The surface covered by the binder is mostly helical, with a phenylalanine-bearing loop and acidic residues at one end, a leucine-rich middle, and a tryptophan and arginines at the other end. It belongs to an anti-sigma-factor antagonist (STAS) domain protein from Zymobacter.

Target sequence: MNAQATMEQGRVTMDAGRQVLSLQGPVSFDTAALLADEGCRLLKQVAPETAVSIDARGVQHSSSATLTVVLEWWRALNARQLRLKDVLLPEQMRPLVALSGLNRILPER

The starting design was a helical minibinder of 89 residues: MLSEEERRLRELRRRLDKNKSNFKDVLDFILAYIERSEESEEEKRERKRRVLRVMMMLVDAFEEEVKNPVAKEVLKEMREFVEEKEREV

Structure prediction before any mutation:
Amino acid sequence: MNAQATMEQGRVTMDAGRQVLSLQGPVSFDTAALLADEGCRLLKQVAPETAVSIDARGVQHSSSATLTVVLEWWRALNARQLRLKDVLLPEQMRPLVALSGLNRILPER
Amino acid sequence: MLSEEERRLRELRRRLDKNKSNFKDVLDFILAYIERSEESEEEKRERKRRVLRVMMMLVDAFEEEVKNPVAKEVLKEMREFVEEKEREV
Repeated sequence: MNAQATMEQGRVTMDAGRQVLSLQGPVSFDTAALLADEGCRLLKQVAPETAVSIDARGVQHSSSATLTVVLEWWRALNARQLRLKDVLLPEQMRPLVALSGLNRILPER
Repeated sequence: MLSEEERRLRELRRRLDKNKSNFKDVLDFILAYIERSEESEEEKRERKRRVLRVMMMLVDAFEEEVKNPVAKEVLKEMREFVEEKEREV
């Protein structure tokens, strides 16, 4: 699916036209909080009740830190009364989500 | 007064403390979400145990990834939080 260019640092972007919050590049334990905060900052500009998608398929190495960022964004969506439309994760993360039972809570695509 | 190394270490700890705080808030949020469900009490306990097992696996993976003693100390604190929640289930 994602053939994006390799990045040296993680990046967070918001596609306001499609309401997609994206995470791309490397994510590690010591950068996860900064990436989570950036997404939360971007979500503050979204009107309540808007359906937002989270797309993490651009993450390199599919680290455990990626899941923590996604979950923090899910929490932030709920706090802002936004709706989570779907979550797009790298294929390598699907078993981890299934083990946690979070696949019943997160609308994966 | 503080050396450049001391400033960098303080910044690292501050960033990692925020990661720890986010981790705790997320875990509390998920557990509360499960508690509000229409499932039986036994089903809720089983789902909470599954989530906590995976959260512990995440801590384990982070401990293998990091080498910095400050990061390891933060991860120990995160592990203790998960263990505390496990005892409450």

Binder helix 1 ran from target F29 and D30 across to W74 and I105. Helix 2 lay against the target's S64–T68 and L96–S100 stretches, and helix 3 reached target F29. All structures and binding effects described here were computed, not measured. Each mutant was made from the current lead, initially the starting design, and compared with it.

## Mutant 1: N22D

Binder N22, in helix 1, rested against target E72. Changing it to aspartate was predicted to weaken binding. D22 still touched E72, but its negative charge lay close to both that residue and target D37. Since asparagine and aspartate are nearly the same shape, repulsion is the likely cause.

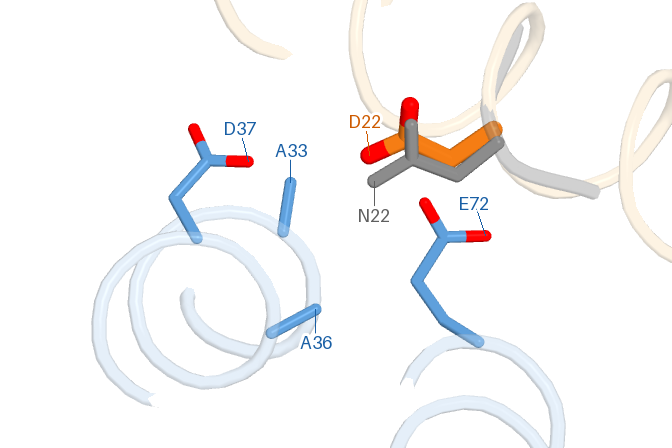
N22D near target A33, D37 and E72, with the old side chain gray, the new one orange and target residues blue. The close-ups each come from a single predicted structure, whose polar contacts are dashed; the description keeps to bonds found in a majority of the models.

## Mutant 2: R15Y, I30V and L58M

In helix 1, binder R15 hydrogen-bonded to the backbone of target D30 and touched L34, while I30 sat against target L71, W74 and L102. L58, in helix 2, met target S64 and L67. Together, the mutations were expected to reduce affinity.

Y15 kept the backbone bond but left target L34, M58 additionally reached target T68, and V30 only grazed target W74 and L102. Looser hydrophobic packing at position 30 may have contributed, though no mutation was isolated.

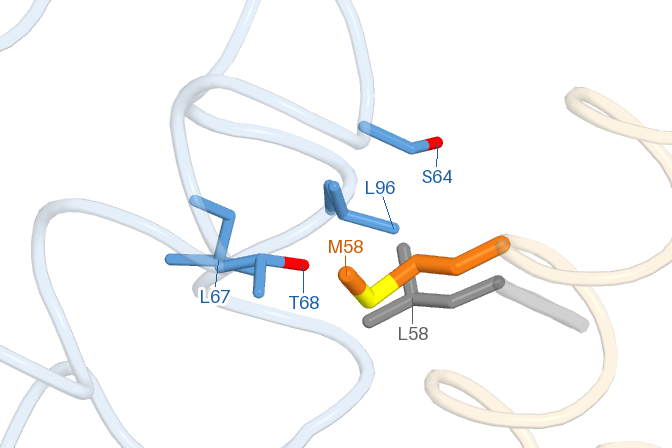
L58M among target S64, L67, T68 and L96.

## Mutant 3: D25F, Y33K and V51L

Binder D25 formed a salt bridge with target R75, and Y33, also in helix 1, lay against target W74 and I105. V51, in helix 2, just brushed target S100 and L102. This combination was predicted to destabilize the complex severely. The binder could not be placed reliably on the target, so there were no new contacts from which to assign blame.

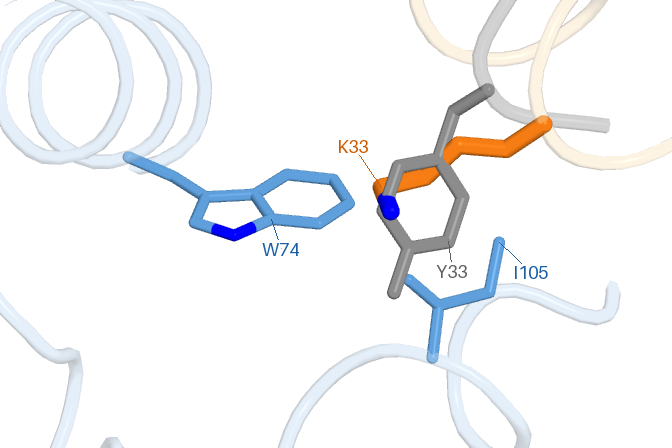
Y33K, one of the three mutations, with target W74 and I105.

## Mutant 4: Y33K

Here lysine replaced binder Y33, the ring against target W74 and I105, with no other change. The mutation was predicted to be damaging. K33 still met W74 but lost I105, suggesting that a slender, charged chain covers this hydrophobic patch less well than a ring. The loss was smaller than in mutant 3, so the other mutations there probably added to the damage.

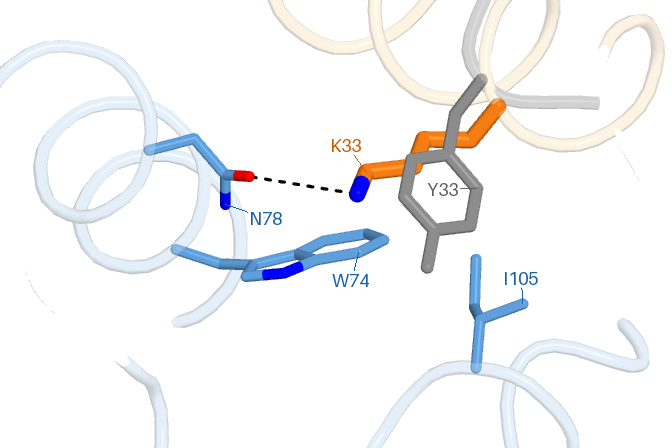
Y33K beside target W74, N78 and I105.

## Mutant 5: V51S

Binder V51, only lightly in touch with target S100 and L102, became serine. Weaker binding was predicted. S51 retained a faint contact with L102, and binder I30 lost its contact with target W74. Valine may support the surrounding hydrophobic packing in a way that a small polar residue cannot.

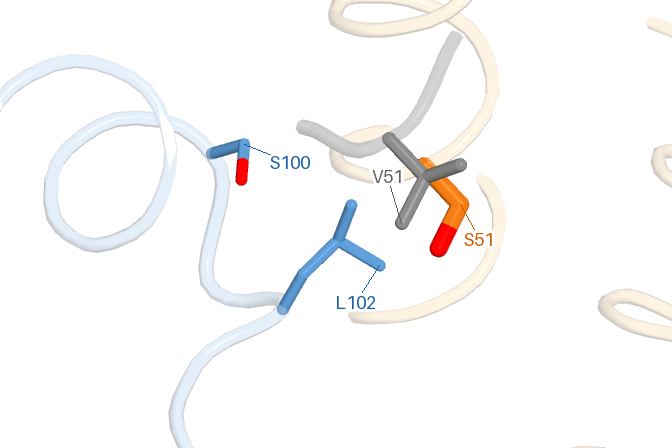
V51S near target S100 and L102.

## Mutant 6: E39D

E39, in a binder loop, made only glancing contact with target R104. Shortening it to aspartate was predicted to stabilize the complex, and this mutant became the current lead. D39 formed a salt bridge with R104, perhaps because the shorter chain positioned its carboxylate better. Such a bridge was no guarantee of improvement, however, as E39 had also made one in mutants 1 and 4.

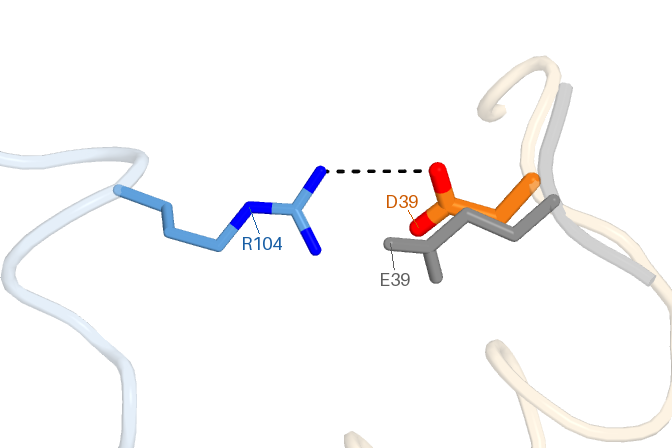
E39D and target R104.

## Mutant 7: V51K

Lysine replaced binder V51 at the fringe of target S100 and L102. Affinity was expected to fall sharply, and no dependable bound arrangement emerged. Without contacts to inspect, one can only infer that a long, charged chain fits poorly beside this hydrophobic part of the target.

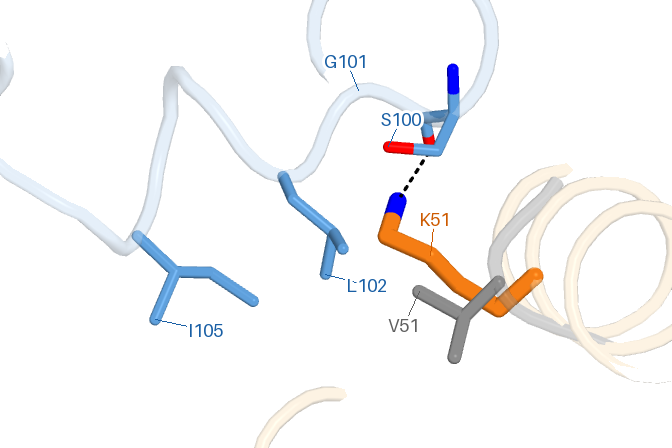
V51K with target S100, G101, L102 and I105.

## Mutant 8: N22Q, I30Y and V51I

Three binder residues grew larger: N22 beside target E72, I30 against target L71, W74 and L102, and V51 near target S100 and L102. The set was predicted to be highly damaging.

Q22 hydrogen-bonded to target D37, Y30 traded target L102 for I105, and I51 settled against L102. Meanwhile, binder R50 lost its hydrogen bonds to the backbone of target A98 and L99, and binder V54 left target L96. The added bulk may have displaced helix 2, costing more than the new contacts supplied.

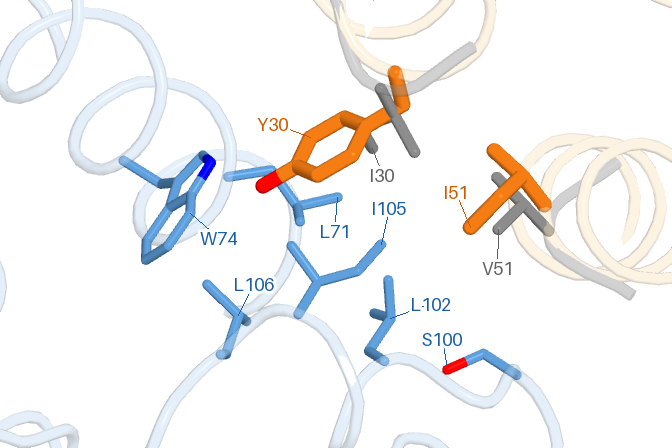
I30Y and V51I among target L71, W74, S100, L102 and I105.

## Mutant 9: R15K, M57I and L75F

In the current lead, binder R15 only skimmed target D30, M57 in helix 2 touched target L99, and L75 in helix 3 touched target F29. The triple mutant was predicted to bind more weakly. K15 rested against D30 and F75 kept the contact with F29, but I57 scarcely reached L99. Losing methionine's reach is one possible explanation, although the three effects could not be separated.

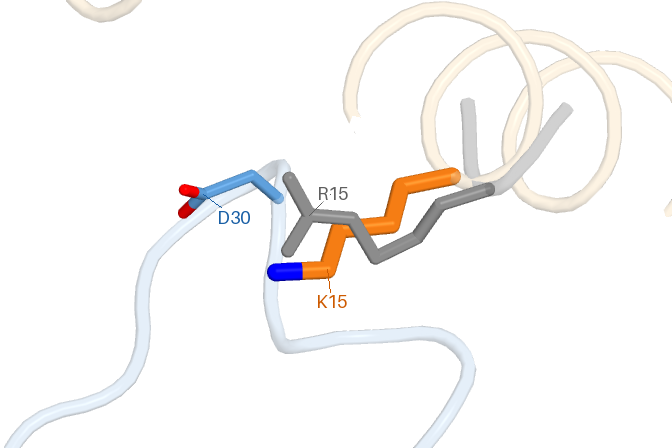
R15K next to target D30.

## Mutant 10: D25Q, R47H and F62Y

Binder D25 touched target R75. In helix 2, R47 lay against the similarly charged target R104, and F62 contacted target F29, S64, A65 and T68. The mutations were predicted to be tolerated without clear benefit and were not kept.

Q25 hydrogen-bonded to target R75, while H47 and Y62 bonded to the backbones of target G101 and A65, respectively. However, binder E65 lost a backbone hydrogen bond to target F29, and binder V66 lost contact with the same residue. Gains and losses may have cancelled.

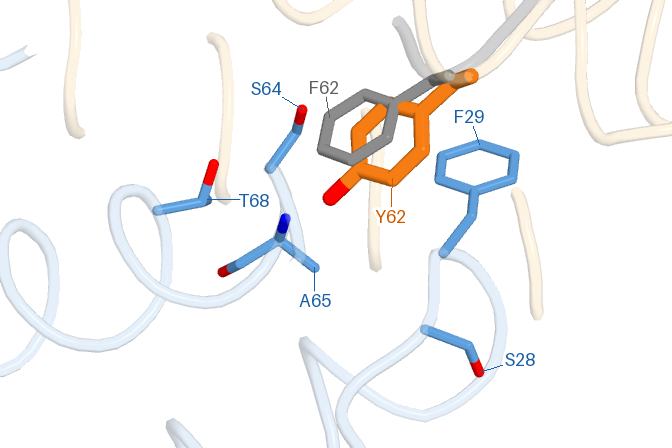
F62Y with target S28, F29, S64, A65 and T68.

## Mutant 11: F62W

Tryptophan replaced binder F62 against target F29, S64, A65 and T68. Predicted binding was essentially unchanged, so the current lead stayed. W62 kept those neighbours and added a hydrogen bond to S64, but binder E65 and V66 again lost their contacts with target F29, and binder K18 lost its salt bridge to target D37. The site apparently accepts several aromatic shapes.

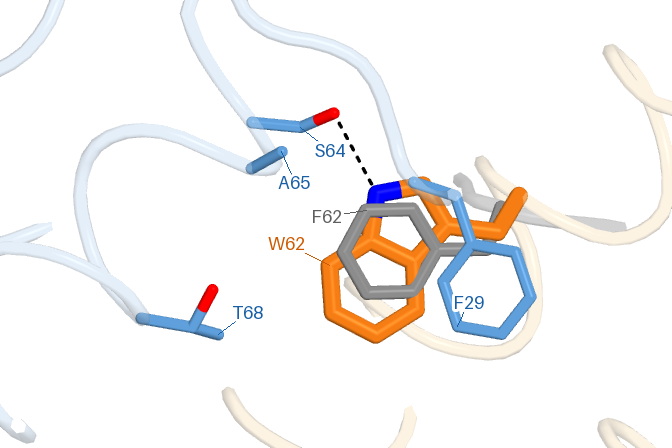
F62W among target F29, S64, A65 and T68.

## Mutant 12: N22V

Binder N22, next to target E72, became valine. This was predicted to destabilize the complex. V22 touched target A33 as well as E72, yet binder F62 lost target T68, and binder E65 and V66 lost their contacts with target F29. Taken with N22D, the result suggests that this acidic neighbourhood suits a polar but uncharged residue.

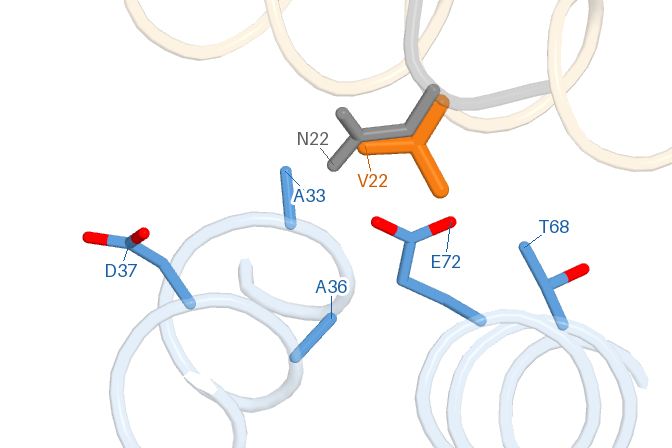
N22V near target A33, D37, T68 and E72.

## Mutant 13: L16A

Binder L16, in helix 1, lay against target F29 and D30. Trimming it to alanine was predicted to strengthen binding greatly, and L16A joined E39D in the current lead. A16 touched only target F29, which now also met A71 of binder helix 3. Leucine may have crowded the target's ring, so that removing bulk let it settle between the binder's helices.

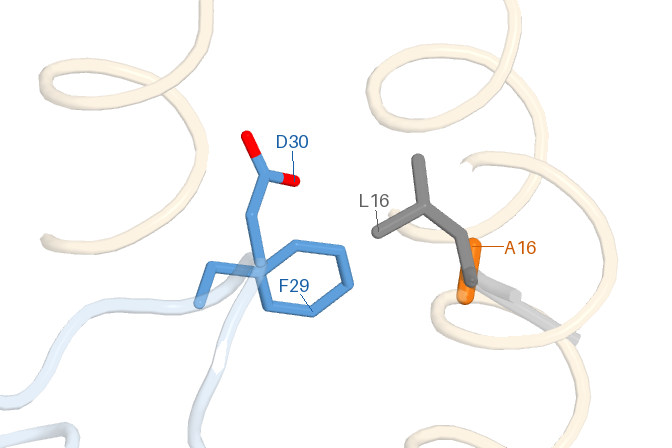
L16A beside target F29 and D30.

## Mutant 14: R15E

Binder R15 was once more hydrogen-bonded to the backbone of target D30 and touching L34. Reversing its charge was expected to reduce affinity greatly. E15 lost both interactions and merely brushed target A33, while binder A16 came away from target F29. A glutamate side chain cannot donate arginine's hydrogen bond and was probably repelled by the acidic D30.

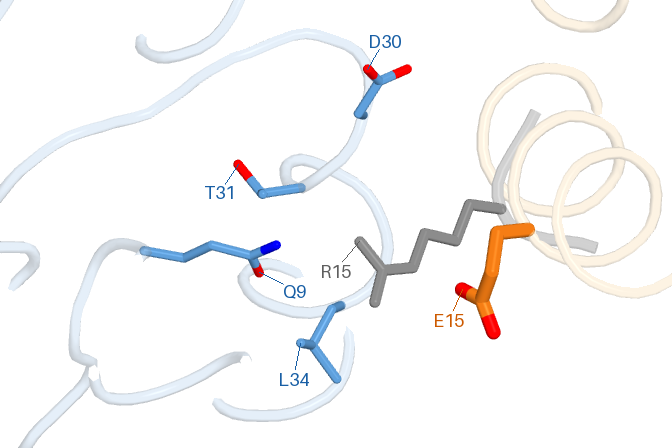
R15E with target Q9, D30, T31 and L34.

## Mutant 15: N19A, D25G and R47F

Binder N19, in helix 1, hydrogen-bonded to the backbone of target F29 and A33. D25 formed a salt bridge with target R75, and R47 lay against target R104. The combination was predicted to be advantageous, and all three mutations were carried forward.

A19 kept a nonpolar contact with target F29, G25 hardly reached R75, and F47 lay against target G101, L102 and I105. Exchanging a repulsive charge for hydrophobic packing is a plausible source of the gain, but R47F was never tested alone. The gain came despite the loss of N19's hydrogen bonds and the salt bridges of binder D25 and D39.

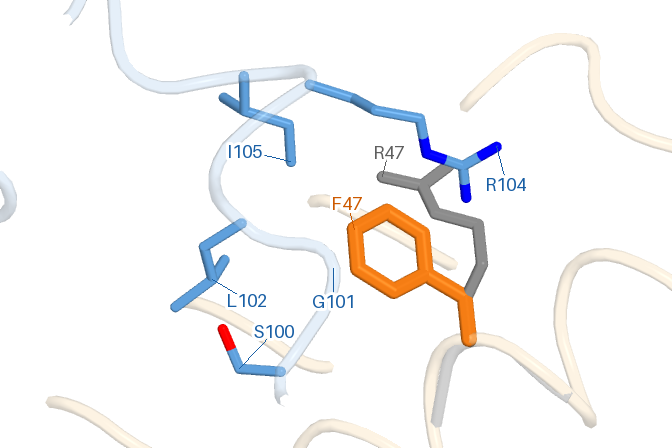
R47F among target G101, L102, R104 and I105.

## Mutant 16: Y33W

Binder Y33, against target W74 and I105, was enlarged to tryptophan. Little change in affinity was expected, and the mutation was not retained. W33 held the same contacts and binder D39 regained its bridge to target R104, but binder F47 lost target L102 and I105. The larger ring seems to have redistributed contacts without net benefit.

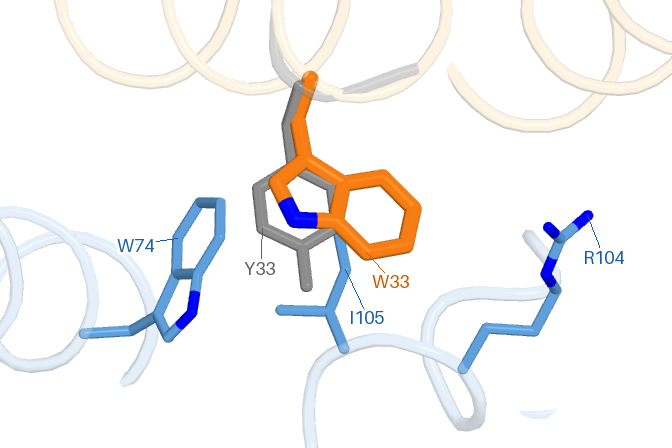
Y33W near target W74, R104 and I105.

## Mutant 17: F29L

The binder's own F29, in helix 1, touched target W74, R75 and N78. Leucine was predicted to be tolerated but no better, leaving the current lead in place. L29 kept W74 and R75 but not N78. Nearby, binder I30 gained target I105, while binder Y33 and F47 lost some packing. An aromatic ring therefore appears dispensable here.

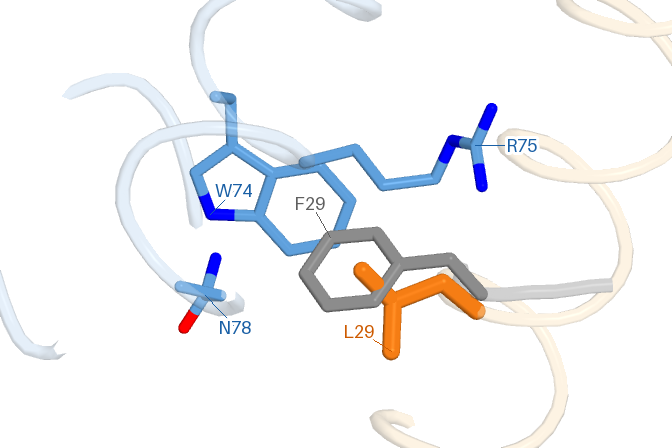
Binder F29L beside target W74, R75 and N78.

## Mutant 18: L75K

Binder L75, which contacted target F29 from helix 3, became lysine. The mutation was predicted to weaken binding drastically. K75 made no consistent contact with the target, binder A16 lost target F29, and binder F62 lost target S64 and A65. The charge probably disrupted the hydrophobic pocket around the target's ring.

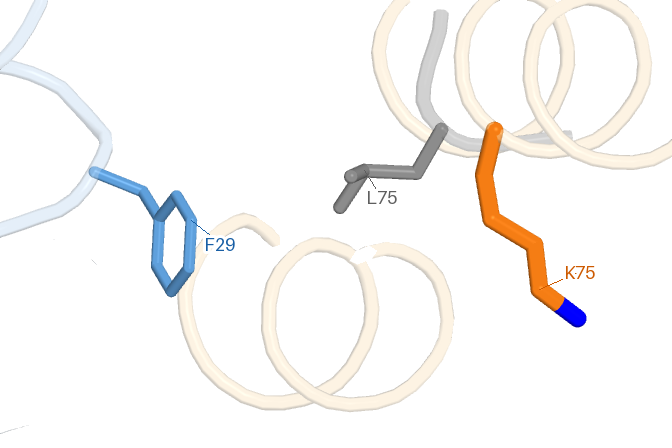
L75K and target F29.

## What the target wants from a binder

The best design was mutant 15, which carried L16A, N19A, D25G, E39D and R47F and was predicted to bind far more strongly than the starting design.

Final sequence: MLSEEERRLRELRRRADKAKSNFKGVLDFILAYIERSEDSEEEKREFKRRVLRVMMMLVDAFEEEVKNPVAKEVLKEMREFVEEKEREV

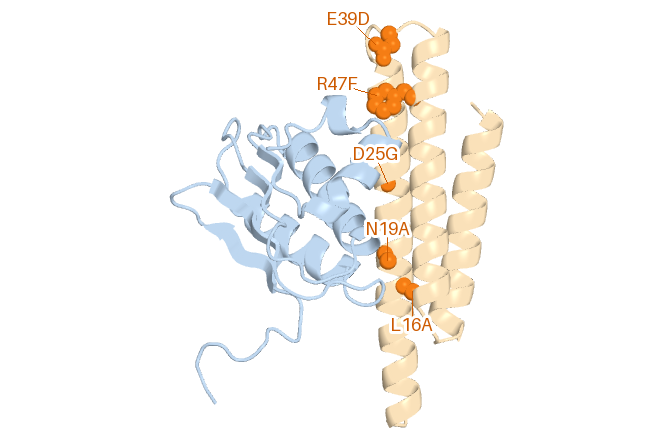
The final complex, with the target pale blue, the binder pale orange and side chains that differ from the start as orange spheres.

The predictions favor a roomy hydrophobic pocket around target F29, lined by binder A16, A19, F62, V66, A71, L75 and M78. Alanine at 16 gave the clearest single gain, and position 62 accepted other aromatic rings. Along the neighbouring acidic surface, they favor arginine at binder position 15 and neutral, polar asparagine at 22, with K18 paired to target D37.

Across target L71, W74, L102 and I105, the favored binder has isoleucine at 30, valine at 51, an aromatic ring at 33 and phenylalanine or leucine at 29. Phenylalanine also suited position 47, though only tested in combination. Binder R50 holds the backbone of target A98 and L99, binder V54, M57 and L58 cover the leucine-rich middle, and aspartate is preferred to glutamate at binder position 39, near target R104.

The predictions argue against negative charge at binder positions 15 and 22, valine at 22, lysine at 33, 51 or 75, serine at 51 and, less certainly, added bulk at 30 and 51 together.